# Reshaping a minibinder's interface with a heme NO-binding domain

The starting design is a minibinder of 75 residues that lays its first helix against the target, a heme NO-binding domain-containing protein. Loops and three more helices add contacts around it. All structures and changes in binding described here are computed predictions, not measurements.

Target sequence: MKGVIFVELIKMAEGAFGEDTVDMVIEKADLDNDGAFTAVGNYPCSELVKIVMAFSDHSGLSPEVLQRKFGHWMLGFFVDNYPEFFADKDSAFALLESVDQEIHVEVKKLYPDADLPRFDTNRPGPGRLEMVYSSANRLDAFCHGLIEACMERFEEEGDVVRAPHPTEQNAIAFDITLKK

Starting binder: GDDEGKISPSALAFFFFLQQFVDGPPPKITPDAAKSISKDALEAFVDKRDDEALLAFGDEETVRVLRSALEELRQ

This is the structural model for those sequences.
Amino acid sequence: MKGVIFVELIKMAEGAFGEDTVDMVIEKADLDNDGAFTAVGNYPCSELVKIVMAFSDHSGLSPEVLQRKFGHWMLGFFVDNYPEFFADKDSAFALLESVDQEIHVEVKKLYPDADLPRFDTNRPGPGRLEMVYSSANRLDAFCHGLIEACMERFEEEGDVVRAPHPTEQNAIAFDITLKK
Amino acid sequence: GDDEGKISPSALAFFFFLQQFVDGPPPKITPDAAKSISKDALEAFVDKRDDEALLAFGDEETVRVLRSALEELRQ
């Protein structure tokens, strides 16, 4: 996992708890590098989990709530650093469908052997999108936060609900409904 | 948009976003694979960032490959 993810998580935490509190919590998190992350570095995903668990213990917020908040934070980062992804999309649904149908296929040209997260979409009706998220990583609540923030970015009000996929192991079914 | 079956600015941006979250060593872009990237995508991503900014999203080899691909398209 790129170090910029850890830098961004620590930035979010500093905004929420203050620098002194973050320094104390990071010292207790049992990190391999004692919290010395650089944006250009690469670190195990397990180190991210340790940070989330340490802030969960400190704040009393669940790991799920913290990951969902981090999803909202990281959409802002994604908009700021990857504006090209948003520039040609008219809605959150169009963006999510493009991930499934167009972008994932194009990205495979760069990495034919990569084990990328899978995103499968289906539009049961004009105000409803179903999305199956499948990945080796357990980032369900983070993905949920990204979807919610994406809808907010497009000024679209609605509900995002997730559950374990009924038949696919390690897959999450999102049911996304617009209120209009 | 319209670089004839080449990787779009949107897809390249999403690719680098996803790569931030990959556990283990990131797969690298080969020089041959980079030929599939549109000029618009390389310009939108590479021209607006110095080497330090690009290294936050990739690695030294990827930065070199992307810059070389853009240089070839500009000749």

On the binder's first helix, Phe14, Phe17 and Phe21 meet a hydrophobic surface that includes target Ile5, Phe78, Phe85 and Phe142. Binder Phe15 faces target Val107, Leu110 and Tyr111. Hydrogen bonds flank this core: binder Ser8 bonds to target Glu106, while binder Gln20, Val22 and Asp23 bond to the backbone of target Lys2, Met1 and Cys45, respectively.

Each round makes substitutions in the reference, meaning the best binder so far, and is judged against it.

## Round 1: L12A and F16L

Predicted binding after L12A and F16L is weaker. Binder Leu12 only grazes target Leu110, and alanine makes no lasting contact. Binder Leu16 rests against target Tyr82, as the phenylalanine did. The contacts explain little here, though smaller side chains may support the first helix less well. The starting design remains the reference.

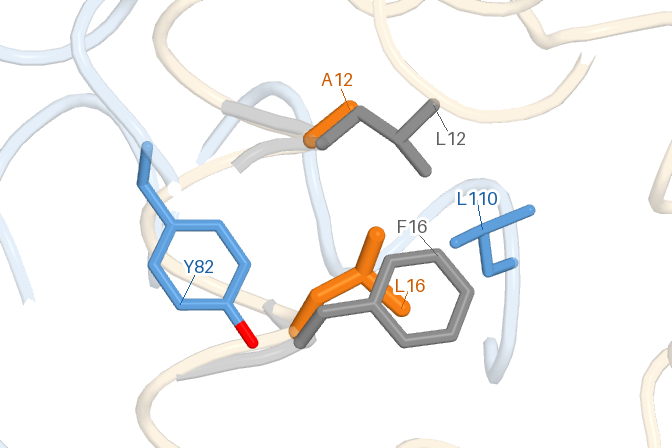
F16L and L12A with target Tyr82 and Leu110, showing old side chains in gray, new ones in orange and target residues in blue. The close-ups each come from a single predicted structure, whose polar contacts are dashed; the text counts only contacts that most of the models share.

## Round 2: Q20L and L55V

The thing to know about Q20L and L55V is that together they strengthen the predicted interaction. Binder Leu20 gives up glutamine's hydrogen bond to target Tyr82 but nestles against that ring and target Phe77, keeping its other contacts. In the fourth helix, binder Val55 still touches target Val40 but loses a backbone bond to target Lys2.

Leucine plausibly suits its greasy surroundings, although the pairing prevents assigning credit. Both substitutions carry forward.

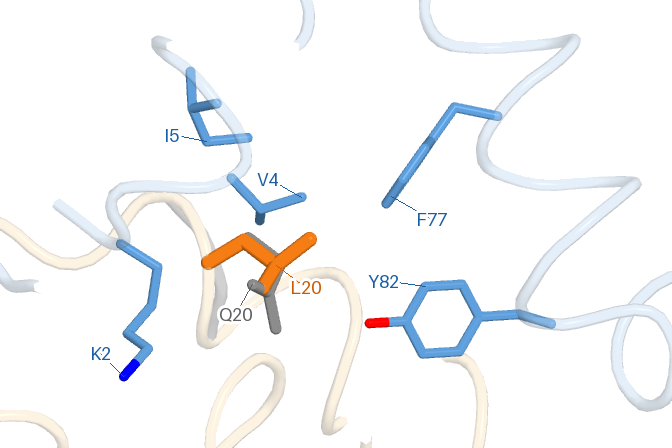
Q20L with target Lys2, Val4, Ile5, Phe77 and Tyr82.

## Round 3: S8A and L18A

S8A with L18A: a worse binder, by prediction. In the loop before the first helix, binder Ala8 keeps the backbone bond to target Glu106 but has no hydroxyl to offer the carboxylate. Binder Ala18 loses leucine's faint contact with target Ile103 and Pro117. Either loss could matter, and neither substitution is kept.

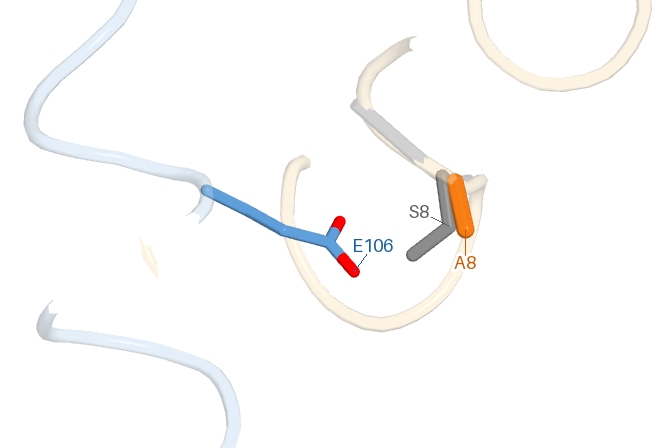
S8A with target Glu106.

## Round 4: S8V and L20W

Modelled binding after S8V and L20W is far weaker. Binder Val8 makes no hydrogen bonds to target Glu106. Binder Trp20 reaches target Met74 and Phe78 but leaves Val4 and Tyr82, and its backbone bond to target Lys2 disappears. The indole may be too bulky to sit where leucine does. The reference stands.

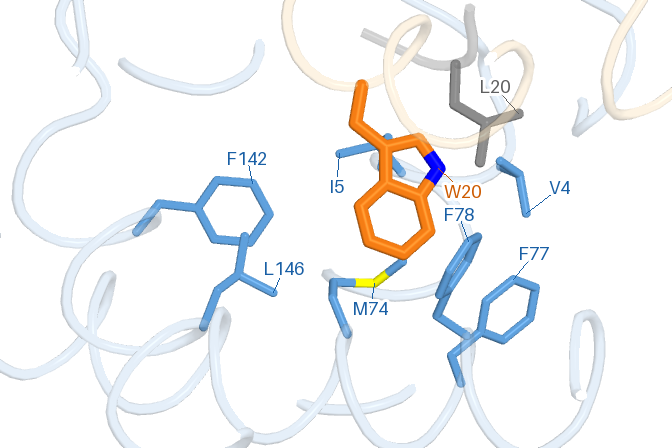
L20W with target Val4, Ile5, Met74, Phe77, Phe78, Phe142 and Leu146.

## Round 5: S10Q and F21I

The thing to know about S10Q and F21I is that they are expected to weaken the interaction. Early in the first helix, binder Gln10 trades serine's hydrogen bonds with target Lys89 and Glu102 for contact with target Phe85. At the far end, binder Ile21 touches target Leu139 instead of Ile5 and Phe142. Both ends may be less securely seated, and the pair is dropped.

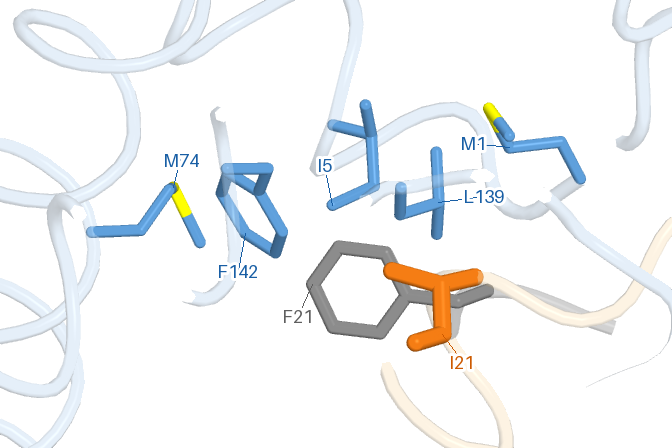
F21I with target Met1, Ile5, Met74, Leu139 and Phe142.

## Round 6: F17V and R49F

F17V with R49F: a worse predicted binder. Binder Val17 still meets target Phe78 and Tyr82, with a smaller side chain. In a binder loop, Phe49 leans on target Asn81 but cannot reproduce arginine's hydrogen bond to that residue's backbone or its salt bridge with target Glu84. Those polar losses may contribute, and the reference is unchanged.

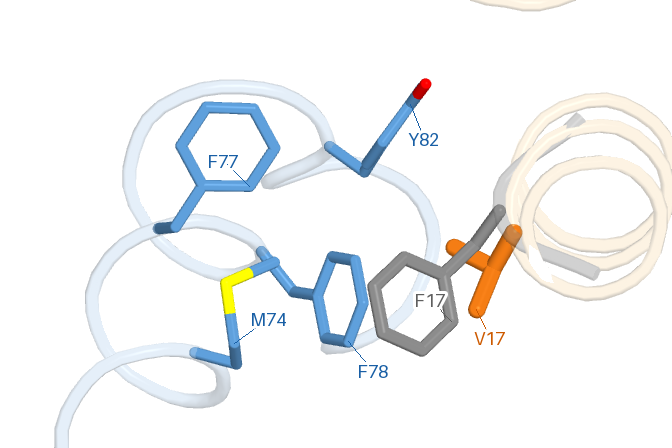
F17V with target Met74, Phe77, Phe78 and Tyr82.

## Round 7: F14D and F21W

Computed binding after F14D and F21W is much weaker. Binder Asp14 loses the ring's contacts with target Phe78, Phe85 and Ile103, and puts a negative charge near target Glu102. A carboxylate on a hydrophobic surface beside another acid is probably costly. Binder Trp21 adds contact with target Leu139 but loses the backbone bond to target Asn137, so it may share the blame. Both are discarded.

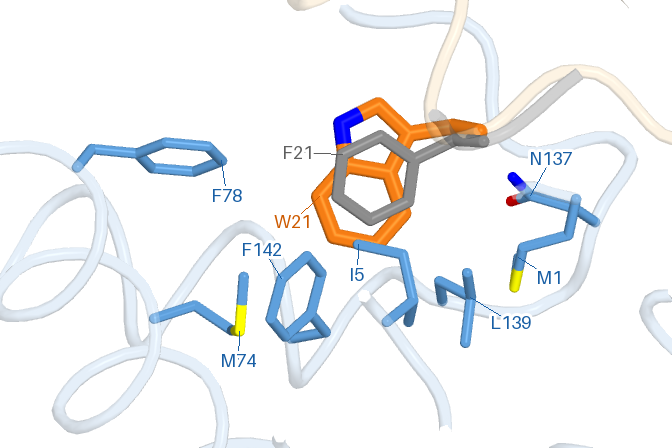
F21W with target Met1, Ile5, Met74, Phe78, Asn137, Leu139 and Phe142.

## Round 8: L20Y and F21V

The thing to know about L20Y and F21V is that they sharply weaken the modelled interaction. Binder Tyr20 gains a hydrogen bond to target Tyr82 but loses the backbone bond to target Lys2, while binder Val21 falls short of target Ile5 and Phe142. Farther away, binder Ile7 and Ser8 let go of target Glu106, suggesting that the helix shifts. The reference stays.

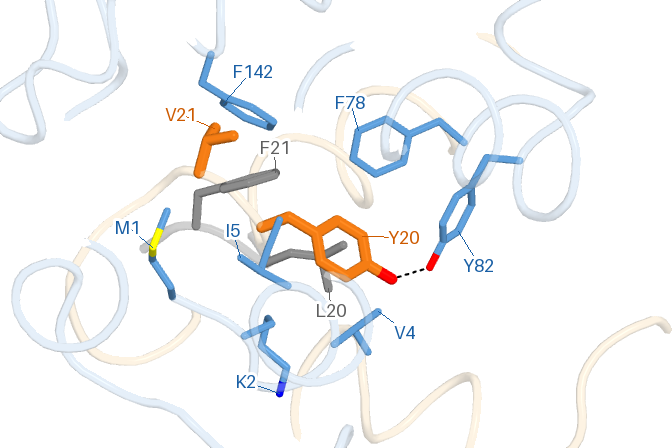
L20Y and F21V with target Met1, Lys2, Val4, Ile5, Phe78, Tyr82 and Phe142.

## Round 9: F17I and L20Q

F17I with L20Q: about the same predicted binding. Binder Ile17 keeps target Phe78 and Tyr82 and adds Phe85. The restored binder Gln20 regains its hydrogen bond to target Tyr82 but loses target Val4 and Phe77. The changes may offset each other, or both may be mild. Binder position 17 apparently can do without a ring in this setting, but the pair is not adopted.

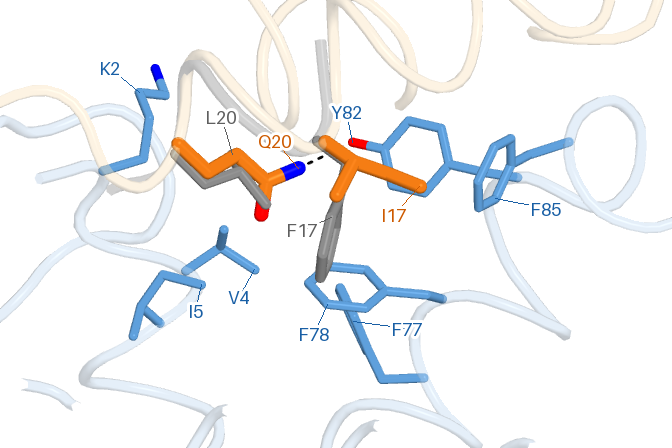
L20Q and F17I with target Lys2, Val4, Ile5, Phe77, Phe78, Tyr82 and Phe85.

## Round 10: F21N and V22A

Binding after F21N and V22A is predicted to be far weaker. Binder Asn21 merely brushes target Met1 and Phe142, giving up the ring's packing and the backbone bond to target Asn137. Binder Ala22 retains its backbone bond to target Met1, but binder Asp23 loses its bond to target Cys45. A small polar residue seems a poor match for this hydrophobic patch. Neither change survives.

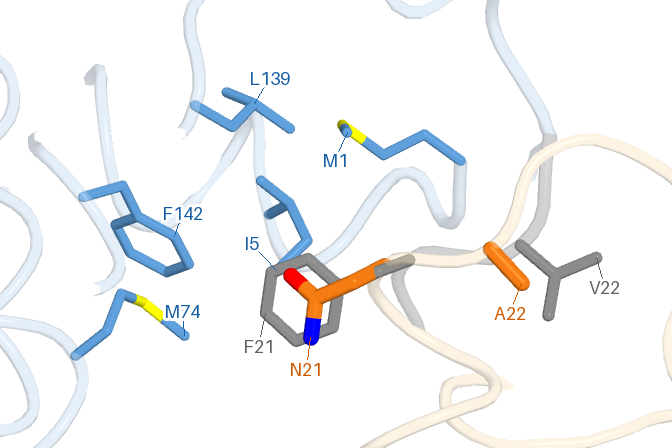
F21N and V22A with target Met1, Ile5, Met74, Leu139 and Phe142.

## Round 11: A13S and Q19R

The thing to know about A13S and Q19R is that they leave the computed interaction roughly alone. On the first helix, binder Ser13 forms hydrogen bonds to target Glu84 and the backbone of target Tyr82, replacing alanine's packing against target Tyr82 and Phe85. That may be an even trade. Binder Arg19, like glutamine, only skims target Lys2 and Tyr111. The reference holds.

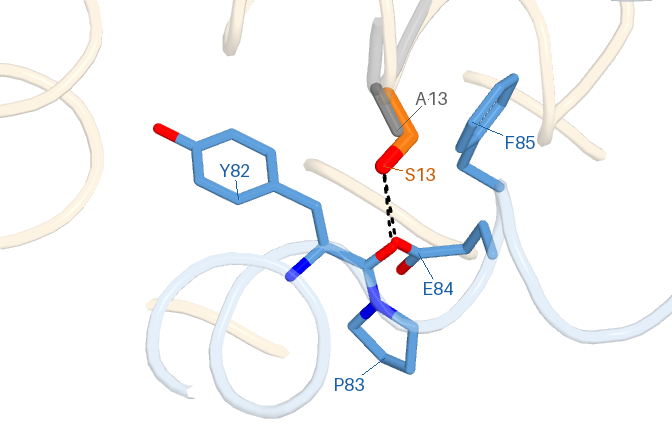
A13S with target Tyr82, Pro83, Glu84 and Phe85.

## Round 12: F15V and A56F

F15V with A56F: a worse binder, as modelled. Binder Val15 keeps target Tyr111 but no longer reaches Val107 or Leu110. On the fourth helix, binder Phe56 gains contact with target Tyr82 and a backbone bond to target Lys2. These gains apparently cannot cover the losses, which include binder Ser8's bonds to target Glu106. The pair is set aside.

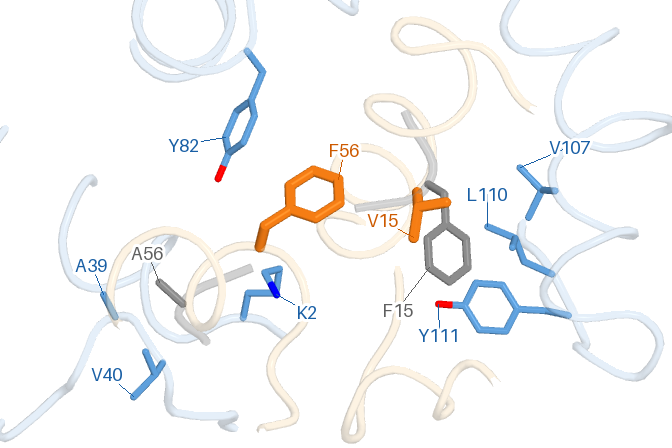
F15V and A56F with target Lys2, Ala39, Val40, Tyr82, Val107, Leu110 and Tyr111.

## Round 13: I7M and S10Y

Expected binding after I7M and S10Y is much weaker. In the binder's opening loop, Met7 retains target Leu110 but loses Glu106 and Lys109. Binder Tyr10 lies against target Lys89 and Glu102 without serine's hydrogen bonds, and binder Ser8 also loses its bonds to target Glu106. The new shapes may disrupt this polar edge. Neither is retained.

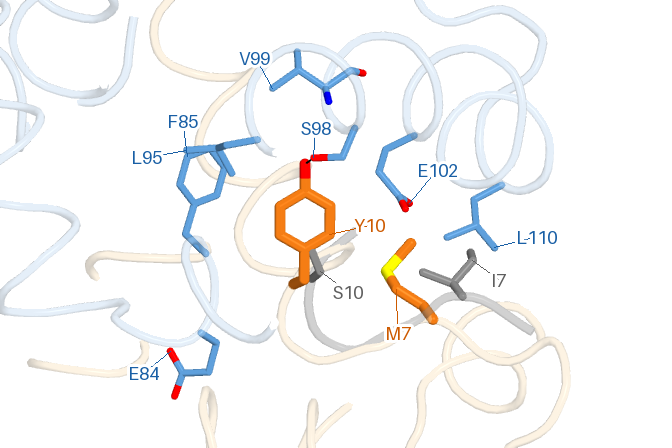
S10Y and I7M with target Glu84, Phe85, Leu95, Ser98, Val99, Glu102 and Leu110.

## Round 14: Q19R and G58L

The thing to know about Q19R and G58L is that they strengthen the predicted interaction. Their own contacts do not explain why: binder Arg19 hardly reaches target Tyr111, and binder Leu58 keeps glycine's backbone bond to target Lys2.

Elsewhere, binder Phe15 gains target Leu116, and binder Ala56 forms a backbone bond to target Lys2. Leucine favors helices more than glycine does, so it might steady the fourth helix. Both substitutions join the reference.

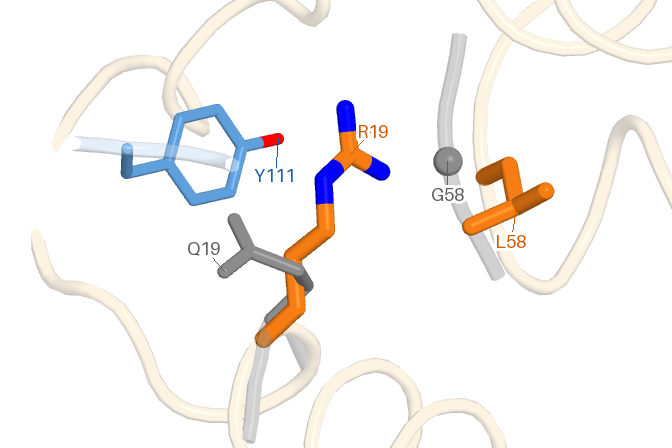
G58L and Q19R with target Tyr111.

## Round 15: G5E and D23M

G5E with D23M: a far worse predicted binder. Both positions lie in loops. Binder Glu5 preserves the backbone bond to target Lys109, whereas binder Met23 abandons target Cys45 for Asn137. Aspartate can accept a hydrogen bond from a backbone amide much better than methionine can, so losing that anchor is a likely cause. The reference is unchanged.

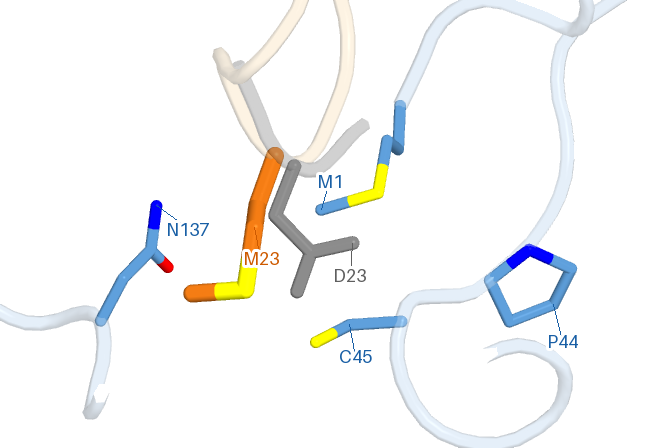
D23M with target Met1, Pro44, Cys45 and Asn137.

## Round 16: A13S and S36Y

Computed binding after A13S and S36Y is stronger. Binder Ser13 again bonds to target Glu84 and the backbone of target Tyr82, this time keeping contact with target Phe85. On the second helix, binder Tyr36 meets target Lys109 as serine did, perhaps offering a broader surface. Binder Lys48 also gains a salt bridge with target Glu84.

Since A13S was part of a neutral pair earlier, the gain may depend on its partner or the changed background. Both substitutions are kept.

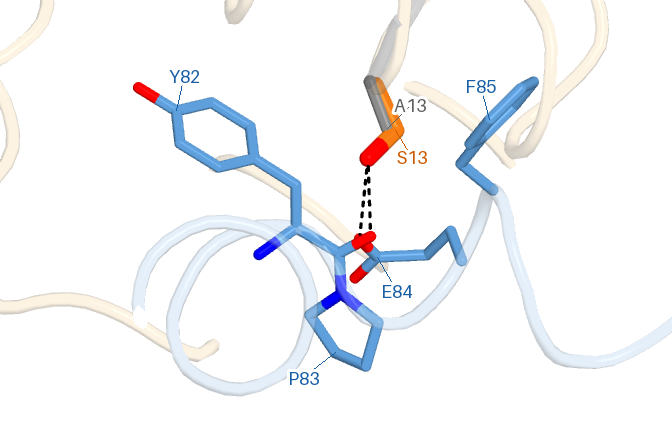
A13S with target Tyr82, Pro83, Glu84 and Phe85.

## The resulting design

The best design comes from round 16 and carries A13S, Q19R, Q20L, S36Y, L55V and G58L. It is predicted to bind far better than the start, and its interface is modelled with confidence.

Final binder: GDDEGKISPSALSFFFFLRLFVDGPPPKITPDAAKYISKDALEAFVDKRDDEALVAFLDEETVRVLRSALEELRQ

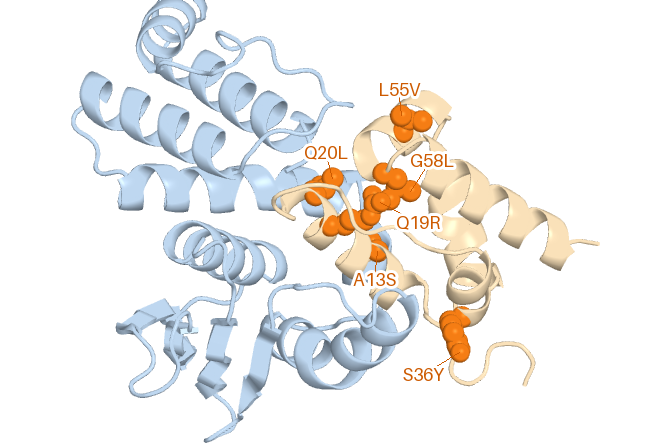
The final complex, with the target in pale blue, the binder in pale orange and side chains that differ from the start as orange spheres.

## What this target wants

The predictions favor a hydrophobic helix with polar anchors around it, though paired substitutions make each positional preference an inference. Phenylalanine is favored at binder positions 14, 15 and 21, facing the target patches around Phe78, Leu110 and Phe142, respectively. Every replacement at binder position 21, whether smaller, larger or polar, belongs to a losing pair. Binder position 17 appears to accept isoleucine as well as phenylalanine, while position 20 suits leucine and can tolerate glutamine.

Around that core, the predictions favor keeping binder Ile7 and preserving the hydrogen bonds from binder Ser8, Ser10, Asp23 and Arg49 to target Glu106, Lys89, Cys45 and Asn81, respectively. Binder Ser13 with Tyr36, and Arg19 with Leu58, are favorable combinations.

They argue against an acid at binder position 14, a large ring at 20, shrinking the side chains at 15 or 21, and exchanging the polar anchors for hydrophobic residues.